# Reading an antibody interface on a pyrin domain-containing protein

The surface this antibody Fv covers has an N-terminal loop, acidic side chains on two helical stretches, and a run of largely nonpolar helical residues. It belongs to a pyrin domain-containing protein from Percomorphaceae, and the sequence may be just one domain. All structures and binding effects here are computed rather than measured, so they may be mistaken.

Target: MPPNTIRKALADTLEDLSKRDFEKFCHEILDRREEPRIRRNRLEGKNYLDVVDVLVCTFTESKALQVTVETLRQIDCNEDADALGEITVYISASI

Starting design: VH: QVQLQESGPGLVKPSQTLSLTCSFSGFSLSIVGSGVGWIRQPSGKGLEWLAYIWNKGEKDYNPSLKSRLTISKDTSKNQVSLKITSVTAADTAVYFCARQLLNILNYWGQGTLVTVSS VL: DIQMTQSTSSLSASVGDRVTITCRASQRISNRLAWYQQKPGKAVKLLIYYAKHLQSGVPSRFSGSGSGTDYTLTISSLQQEDFATYFCQQHYTFSLTFGQGTKLEIK

The predicted pose of the binder on its target:
């Protein structure tokens, strides 16, 4: 079922990343210099659902979306970033 | 740039199977939320949605036509196919494929005419 | 299935006119309503989704309104390029349905 919430869109996006790209994504999240920062132990060894929970709890939904899109671009997952950005425009309009 | 293009046989005889292919670019079915739908329009008439397939392979069909429809995808080729079995003159129409996102058809192909005739 | 009705099949207007096209759903659809523009030989174009949200690249003279079962598309100042057929579509259920279309003819 296509995602109808920001949380689900984030989860579907991270689920579809290759193992290598998912690892690059998490590494890039940990390297962020802006507050709030995520501690290594919250991402180390976590699956994509846990990572979404950490992102949303740390940043709120709208900021977690921005961080995810930015991070996907930083690891050269530009098609994933574009798709996530587009679908969340439609999700946001539904409210 | 999202673009979609339909290809089909042009002319099909009654009782045969109509096969259509949608080729697209500017998006991929391997990424979140992406899906392709099929819509048809008989001459001088309204639009009728036929089927949908999305990146995780889930499919939906128009209930009135479901027994005759099969939708499939080839993600590596950026193609979606539709088959309609046991065609009649009522299946004569322009057939469109479109990118379908949350049941919104945000980009369409130009359509291909299929005529069912002896 | 949800039936979509556009009571006007054809409408004539002049360049510069304000034009309103109506669409009625057979049940409440929670603003899950899209508007499309169709010109002969061209790809159909999405104008409006969720009743009032303008698709990127669509001119601001197009707007949508309504709620419940009754929805409208408005063109605030009709241009030559707006000669086309306009369809509404409910996106409330996976069984998508369209209005029969309203052909806008420019005098």
């Amino acid at each position: 079922m296509p995602p109808n919430t920001i949380r689900k869109a984030l989860a579907d996006t991270l689920e579809d990343l290759s193992k290598r790209d998912f690892e690059k994504f998490c590494h890039e999240i940990l390297d962020r210099r802006e507050e709030p920062r995520i501690r290594r132990n919250r991402l180390e060894g976590k699956n994509y659902l846990d990572v979404v929970d950490v992102l949303v709890c740390t940043f709120t939904e709208s900021k977690a979306l921005q961080v995810t899109v930015e991070t996907l671009r930083q690891i050269d997952c530009n098609e994933d970033a574009d798709a996530l950005g587009e679908i969340t425009v439609y999700i946001s309009a539904s409210i | 740039q999202v673009q979609l293009q339909e290809s089909g046989p042009g002319l099909v005889k009654p009782s045969q199977t109509l096969s259509l292919t949608c080729s697209f670019s500017g998006f991929s079915l391997s990424i979140v939320g992406s899906g392709v739908g099929w819509i048809r329009q008989p001459s001088g008439k309204g639009l009728e949605w036929l089927a949908y397939i999305w990146n995780k392979g889930e499919k939906d069909y128009n209930p009135s036509l479901k027994s005759r429809l099969t939708i499939s995808k080839d993600t590596s080729k950026n193609q979606v196919s539709l088959k309609i079995t046991s065609v009649t003159a009522a299946d004569t129409a322009v057939y469109f494929c479109a990118r379908q996102l949350l049941n919104i058809l945000n980009y369409w192909g130009q359509g291909t005419l299929v005529t069912v005739s002896s | 299935d949800i039936q979509m009705t556009q009571s006007t099949s054809s409408l004539s207007a002049s360049v510069g006119d304000r034009v309103t096209i109506t669409c009625r759903a057979s049940q409440r659809i929670s603003n899950r309503l899209a508007w499309y523009q169709q010109k002969p030989g061209k790809a159909v174009k999405l104008l409006i989704y969720y009743a009032k949200h303008l698709q990127s690249g669509v001119p601001s003279r197009f707007s949508g309104s309504g709620s419940g079962t009754d929805y409208t598309l408005t063109i605030s100042s009709l241009q030559q390029e707006d000669f086309a057929t306009y369809f509404c579509q409910q996106h409330y259920t996976f069984s998508l349905t369209f209005g029969q279309g309203t052909k806008l003819e420019i005098k």

Binder residues carry H: for the heavy chain or L: for the light chain, while target residues have no prefix. Numbering is sequential along each chain. Each design is built on, and compared with, the best design so far.

## The heavy-chain loops

What happens when H:L102I moves a side-chain branch in CDR-H3?

Result: The design ranks worse than the start. H:Leu102 lies against Asn4, Ile87, Tyr90 and Ile91, but the isoleucine version cannot be placed reliably on the target, so its contacts are unknown.

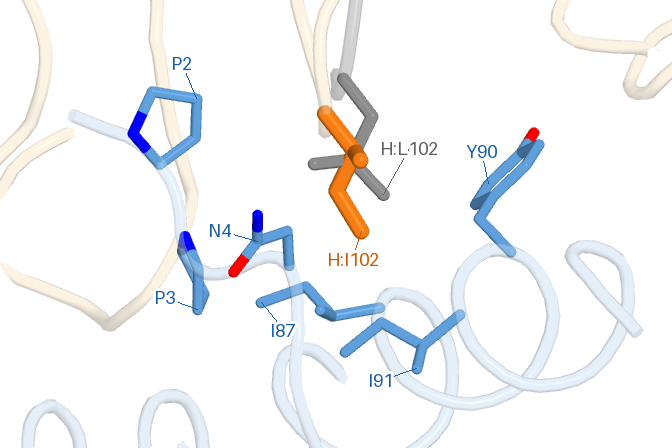
H:L102I is shown with the old side chain in gray, the new one in orange, and target residues including Asn4, Ile87, Tyr90 and Ile91 in blue. Each close-up shows one of several predicted models, with close polar atoms joined by dashes; the discussion ignores those that don't recur across predictions.

How does removing two charges with H:E58M + H:R99Y play out?

Result: The pair comes out behind in the prediction. H:Glu58 hydrogen-bonds to the Met1 backbone, and H:Arg99 forms a salt bridge with Glu86. Losing either could matter, but there is no dependable model of the new complex.

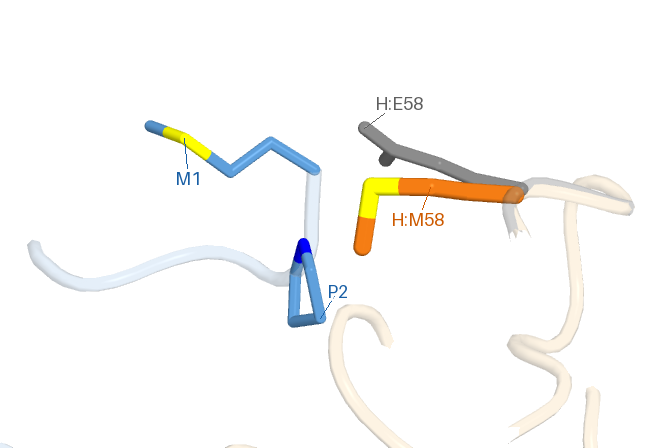
H:E58M appears beside Met1 and Pro2, overlaid on the earlier design's pose.

What does H:I31L do in CDR-H1?

Result: It ranks far better and is carried forward. H:Ile31 touches Glu79 and Ala83, and leucine adds Asp80, although neighboring H:Val32 lets go of Pro3 and Asp12. Branching farther from the backbone probably fits this stretch of helix more closely.

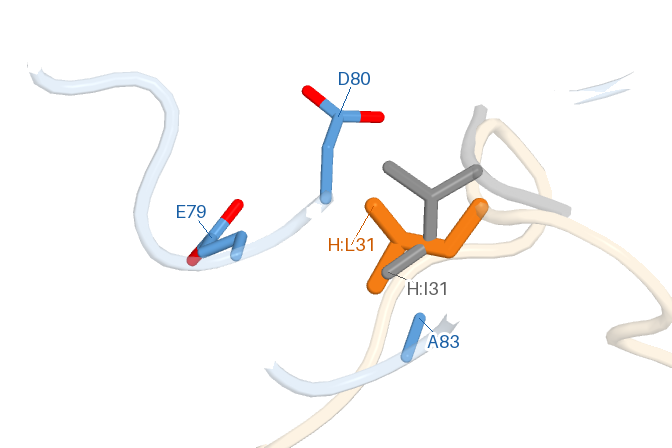
H:I31L is shown with Glu79, Asp80 and Ala83.

What follows when H:W54L puts a smaller hydrophobic side chain in CDR-H2?

Result: This is expected to be a much weaker binder. H:Trp54 covers Met1, Pro2 and Pro3, whereas leucine makes no lasting contact. H:Leu102 also loses Ile87 and Ile91, while H:Val32 picks up Ile87. Prolines often stack against aromatic rings, which may explain why hydrophobicity alone falls short.

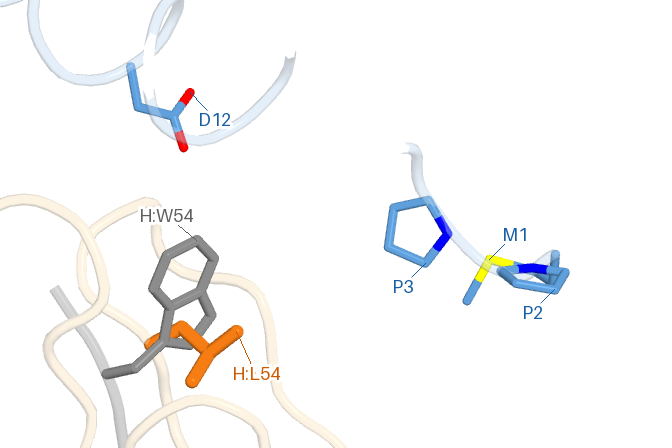
H:W54L appears with Met1, Pro2, Pro3 and Asp12.

## Along the Tyr90 helix and nearby

How does H:L31M + L:Y50K, with one swap in each chain, compare?

Result: It ranks worse. H:Met31 retains Glu79 and Ala83 but misses Asp80. In CDR-L2, L:Lys50 keeps the tyrosine's contacts with Ala93 and Ser94 and adds hydrogen bonds to the backbones of Tyr90 and Ile91. Extra hydrogen bonds thus guarantee nothing, though neither swap can be blamed alone.

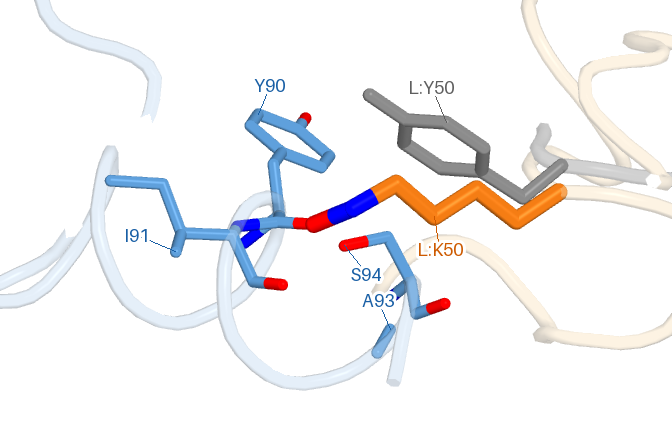
L:Y50K is shown with Tyr90, Ile91, Ala93 and Ser94.

What does H:L102I do now that H:Leu31 is present?

Result: Again it comes out behind in the prediction. Isoleucine keeps Ile87, Tyr90 and Ile91 but lacks leucine's contact with Asn4. Since both are hydrophobic and equal in size, shape is the likely difference.

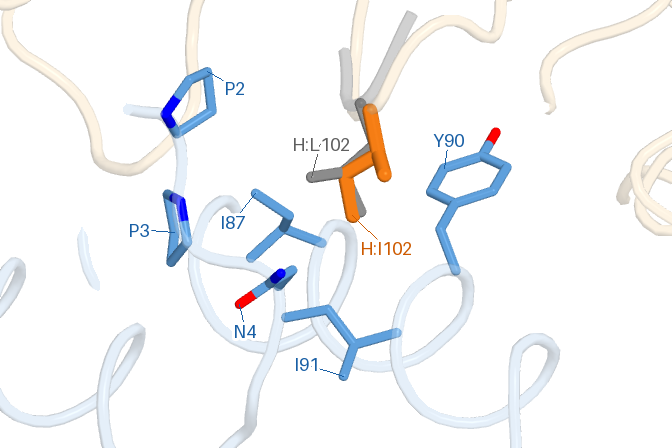
H:L102I appears among Asn4, Ile87, Tyr90 and Ile91.

What if H:G33W + H:Y52L adds one aromatic side chain and removes another?

Result: The design ranks far worse. H:Gly33 only grazes Pro3 and Ile87, and H:Tyr52 rests on Pro2. Tryptophan might crowd the interface, or the tyrosine ring might be missed, but the new arrangement is too uncertain to tell.

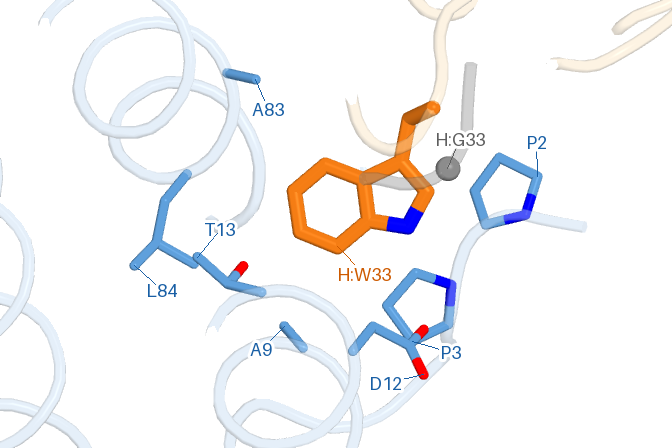
H:G33W is shown with target residues including Pro3, Ala9, Asp12 and Leu84.

How does an aromatic ring from H:I104F fare in CDR-H3?

Result: It is expected to hurt considerably. Both side chains touch Tyr90, but with phenylalanine the hydrogen bond from H:Asn106 to Tyr90 disappears. The larger ring may disturb how the loop settles around that tyrosine.

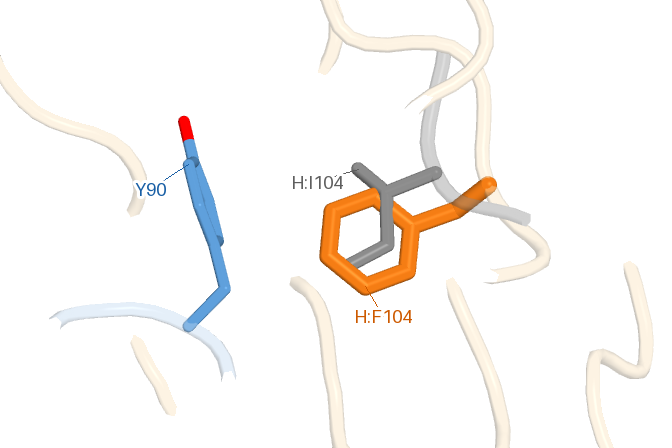
H:I104F appears next to Tyr90.

## The target's N-terminal region and the rim

What comes of placing an acid in CDR-H2 with H:W54D?

Result: The design ranks worse. Aspartate holds none of tryptophan's contacts with Met1, Pro2 and Pro3. H:Glu58 loses its bond to Met1, H:Leu31 loses Ala83 and H:Leu102 loses Ile87. New contacts from H:Val32 to Asp12 and Ile87 apparently cannot compensate.

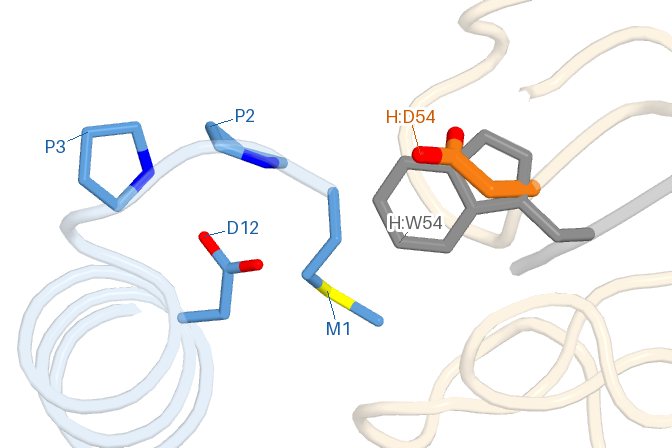
H:W54D is shown with Met1, Pro2, Pro3 and Asp12.

What is the effect of L:F94N, a polar swap in CDR-L3?

Result: It comes out ahead in the prediction and is kept. Neither phenylalanine nor asparagine touches the target consistently, and H:Leu102 loses Ile91, so the contacts do not explain the gain.

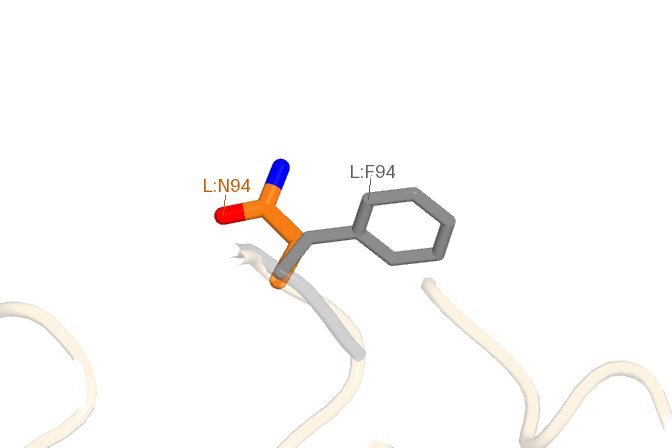
L:F94N is shown with no target residue near enough to draw.

Where does H:W54P, which introduces a proline, leave the design?

Result: The swap is expected to hurt. Like leucine and aspartate, proline gives up the contacts with the target's first three residues. H:Glu58 loses its Met1 bond, and H:Leu102 leaves Ile87 and Tyr90 as H:Val32 gains Ile87. The missing aromatic face is a plausible common cause.

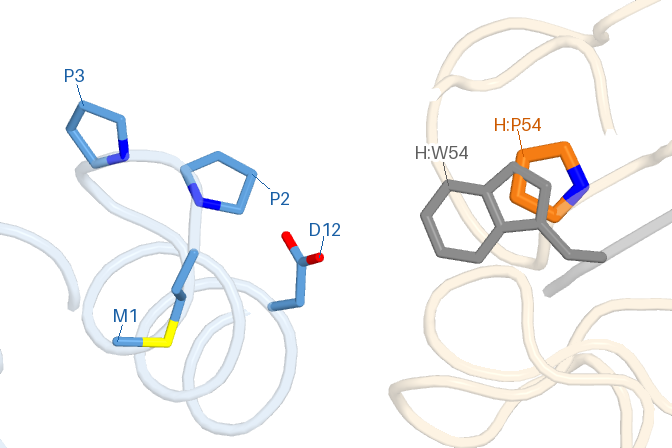
H:W54P appears with Met1, Pro2, Pro3 and Asp12.

How does H:D60Y + L:R32Q, which removes two charges at the rim, turn out?

Result: The pair ranks better, and both swaps join the best design so far. H:Asp60 has no stable contact, while tyrosine brushes Met1 and Pro2. L:Arg32 by now only skims Ser94, and glutamine makes no regular contact. These faint changes neither explain the gain nor show which swap earns it.

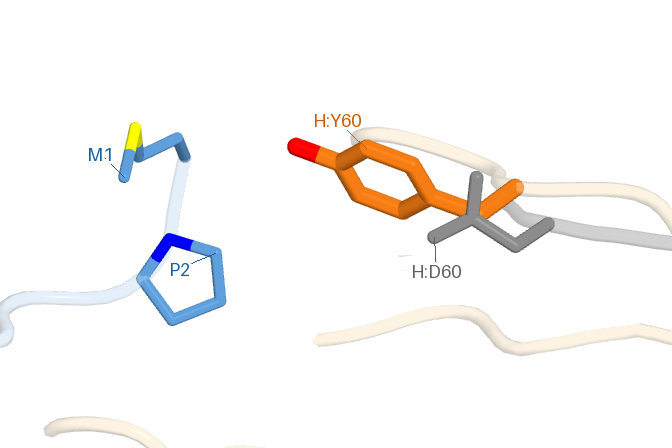
H:D60Y is shown near Met1 and Pro2.

What happens when H:Y52T + L:Y49L replaces two tyrosines?

Result: A weaker binder is expected. H:Thr52 gives up Pro2, and the framework residue L:Leu49 keeps Tyr90 but not Ala93. H:Trp54 also loses Met1 and Pro3, which H:Tyr60 and H:Val32 respectively pick up, and H:Asn106 settles against Tyr90. Either ring may supply reach that its replacement lacks.

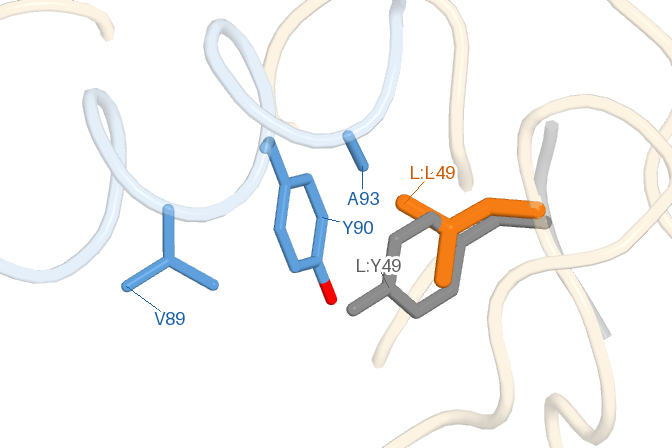
L:Y49L appears with Val89, Tyr90 and Ala93.

What does reversing a CDR-H2 charge with H:K56D do?

Result: The design falls far behind in the prediction. H:Lys56 lies along Asp12 and forms salt bridges with Glu15 and Asp16. Aspartate, probably repelled by these acids, hydrogen-bonds to the Met1 backbone instead. Elsewhere, H:Val32 loses Leu84, H:Tyr52 loses Pro2 and H:Trp54 loses Pro3.

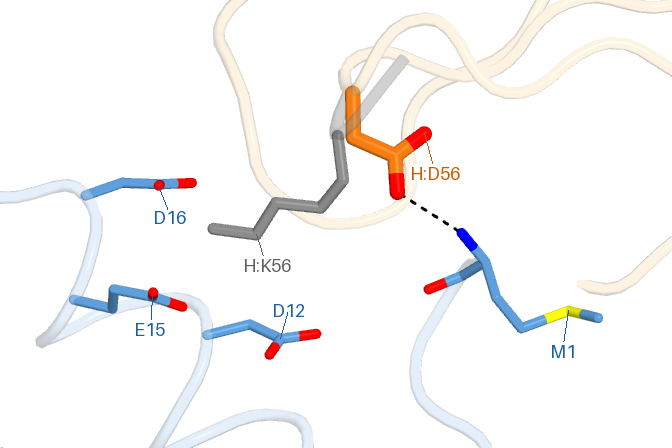
H:K56D is shown with Met1, Asp12, Glu15 and Asp16.

## The helical surfaces under the heavy chain

How do two new charges in CDR-H3, H:L102D + H:I104R, fare?

Result: They rank far worse. H:Leu102 contacts Ile87 and Tyr90, and H:Ile104 also leans on Tyr90. The variant has no trustworthy placement, but burying charges against this largely nonpolar patch would likely be costly.

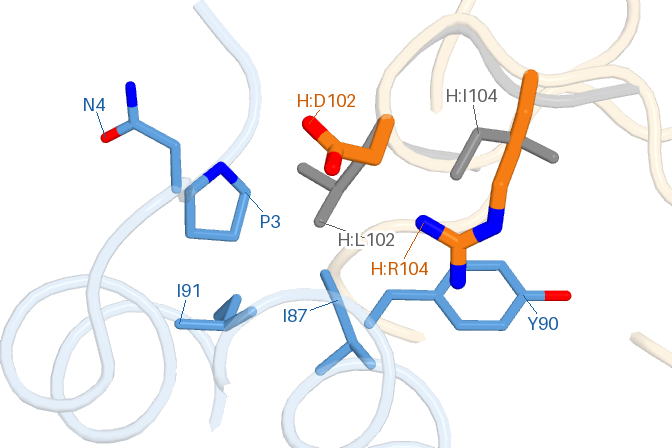
H:L102D + H:I104R is overlaid on the earlier design's pose, near Ile87, Tyr90 and Ile91.

What if H:L31G takes away a CDR-H1 side chain?

Result: This is expected to hurt. Leucine spans Glu79, Asp80 and Ala83, while glycine scarcely reaches Ala83. Isoleucine, methionine and glycine all miss Asp80, suggesting that leucine's wider coverage matters.

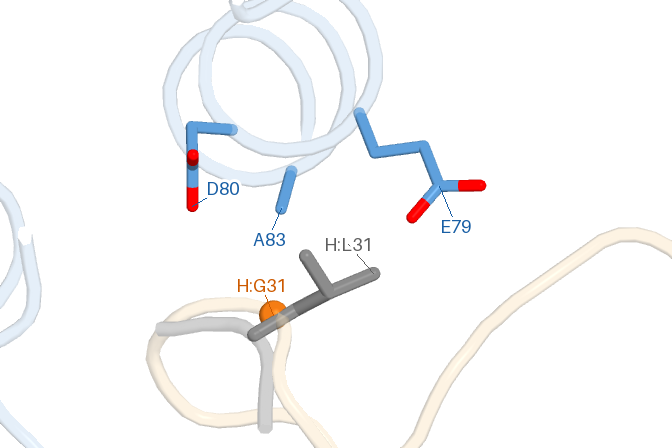
H:L31G appears with Glu79, Asp80 and Ala83.

How does H:N55Y, beside H:Lys56, affect the ranking?

Result: The design ranks much worse. Asparagine is only lightly in touch with Asp16, whereas tyrosine hydrogen-bonds to Asp12. H:Lys56 trades its Asp16 salt bridge and its packing against Asp12 for a salt bridge to Asp12, and H:Val32 loses Ala9. The new bond seems to displace a more favorable arrangement.

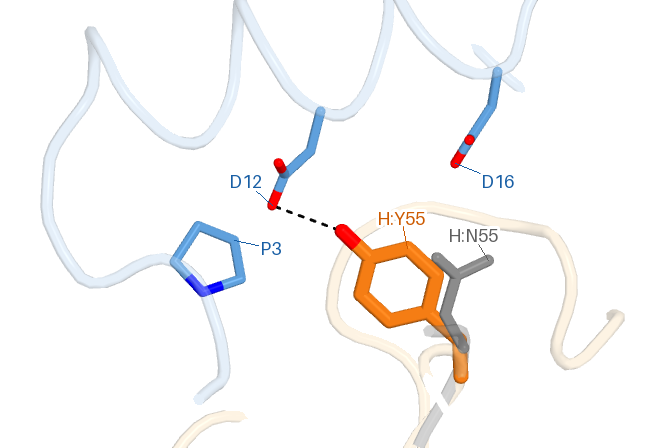
H:N55Y is shown with Pro3, Asp12 and Asp16.

What do two small side chains, introduced by H:G33S + H:E58A, bring?

Result: The pair is expected to bind much more weakly. H:Ser33 presses against Pro3 and Ile87, which glycine only grazes, and H:Ala58 loses the glutamate's hydrogen bond to Met1. H:Val32 shifts from Ala9 to Asp12. Crowding, the missing bond or both could be responsible.

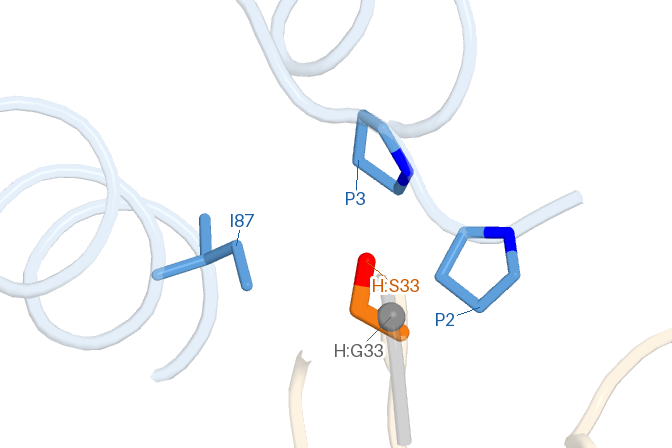
H:G33S appears with Pro2, Pro3 and Ile87.

## The whole interface

The best design overall carries H:I31L + H:D60Y + L:R32Q + L:F94N. It ranks far better than the start, and its interface is predicted with confidence.

Final design: VH: QVQLQESGPGLVKPSQTLSLTCSFSGFSLSLVGSGVGWIRQPSGKGLEWLAYIWNKGEKYYNPSLKSRLTISKDTSKNQVSLKITSVTAADTAVYFCARQLLNILNYWGQGTLVTVSS VL: DIQMTQSTSSLSASVGDRVTITCRASQRISNQLAWYQQKPGKAVKLLIYYAKHLQSGVPSRFSGSGSGTDYTLTISSLQQEDFATYFCQQHYTNSLTFGQGTKLEIK

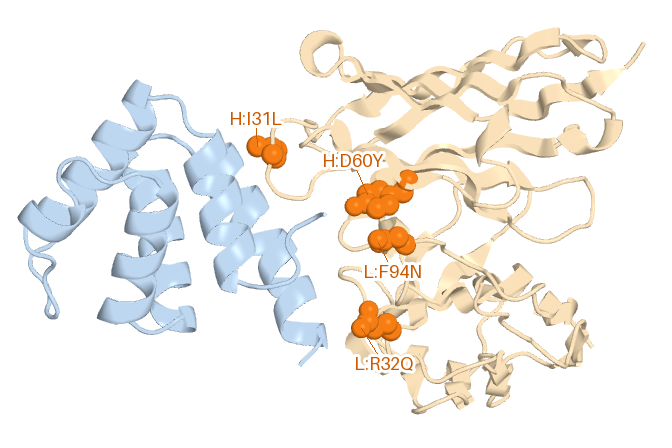
The final complex shows the target in pale blue, the binder in pale orange, and side chains that differ from the start as orange spheres.

Along the Tyr90 helix, the predictions favor nonpolar side chains of particular shapes: H:Leu31 against Glu79, Asp80 and Ala83, with H:Leu101, H:Leu102 and H:Ile104 around Tyr90. H:Asn106 and L:Gln55 hydrogen-bond to that tyrosine, H:Arg99 pairs with Glu86, and L:Tyr49 and L:Tyr50 cover Ala93.

Near the target's N-terminus, they favor the broad aromatic H:Trp54 over Met1 to Pro3 and the positive H:Lys56 facing Glu15 and Asp16. H:Gly33, H:Tyr52 and H:Glu58 also look worth keeping, though that evidence comes only from paired swaps.

The predictions argue against an acid in place of H:Lys56, smaller replacements for H:Trp54, isoleucine for H:Leu31 or H:Leu102, and charges on the nonpolar part of CDR-H3. They also disfavor the aromatic rings tried in place of H:Asn55 and H:Ile104, which touch the target but appear to upset a neighbor's polar contact.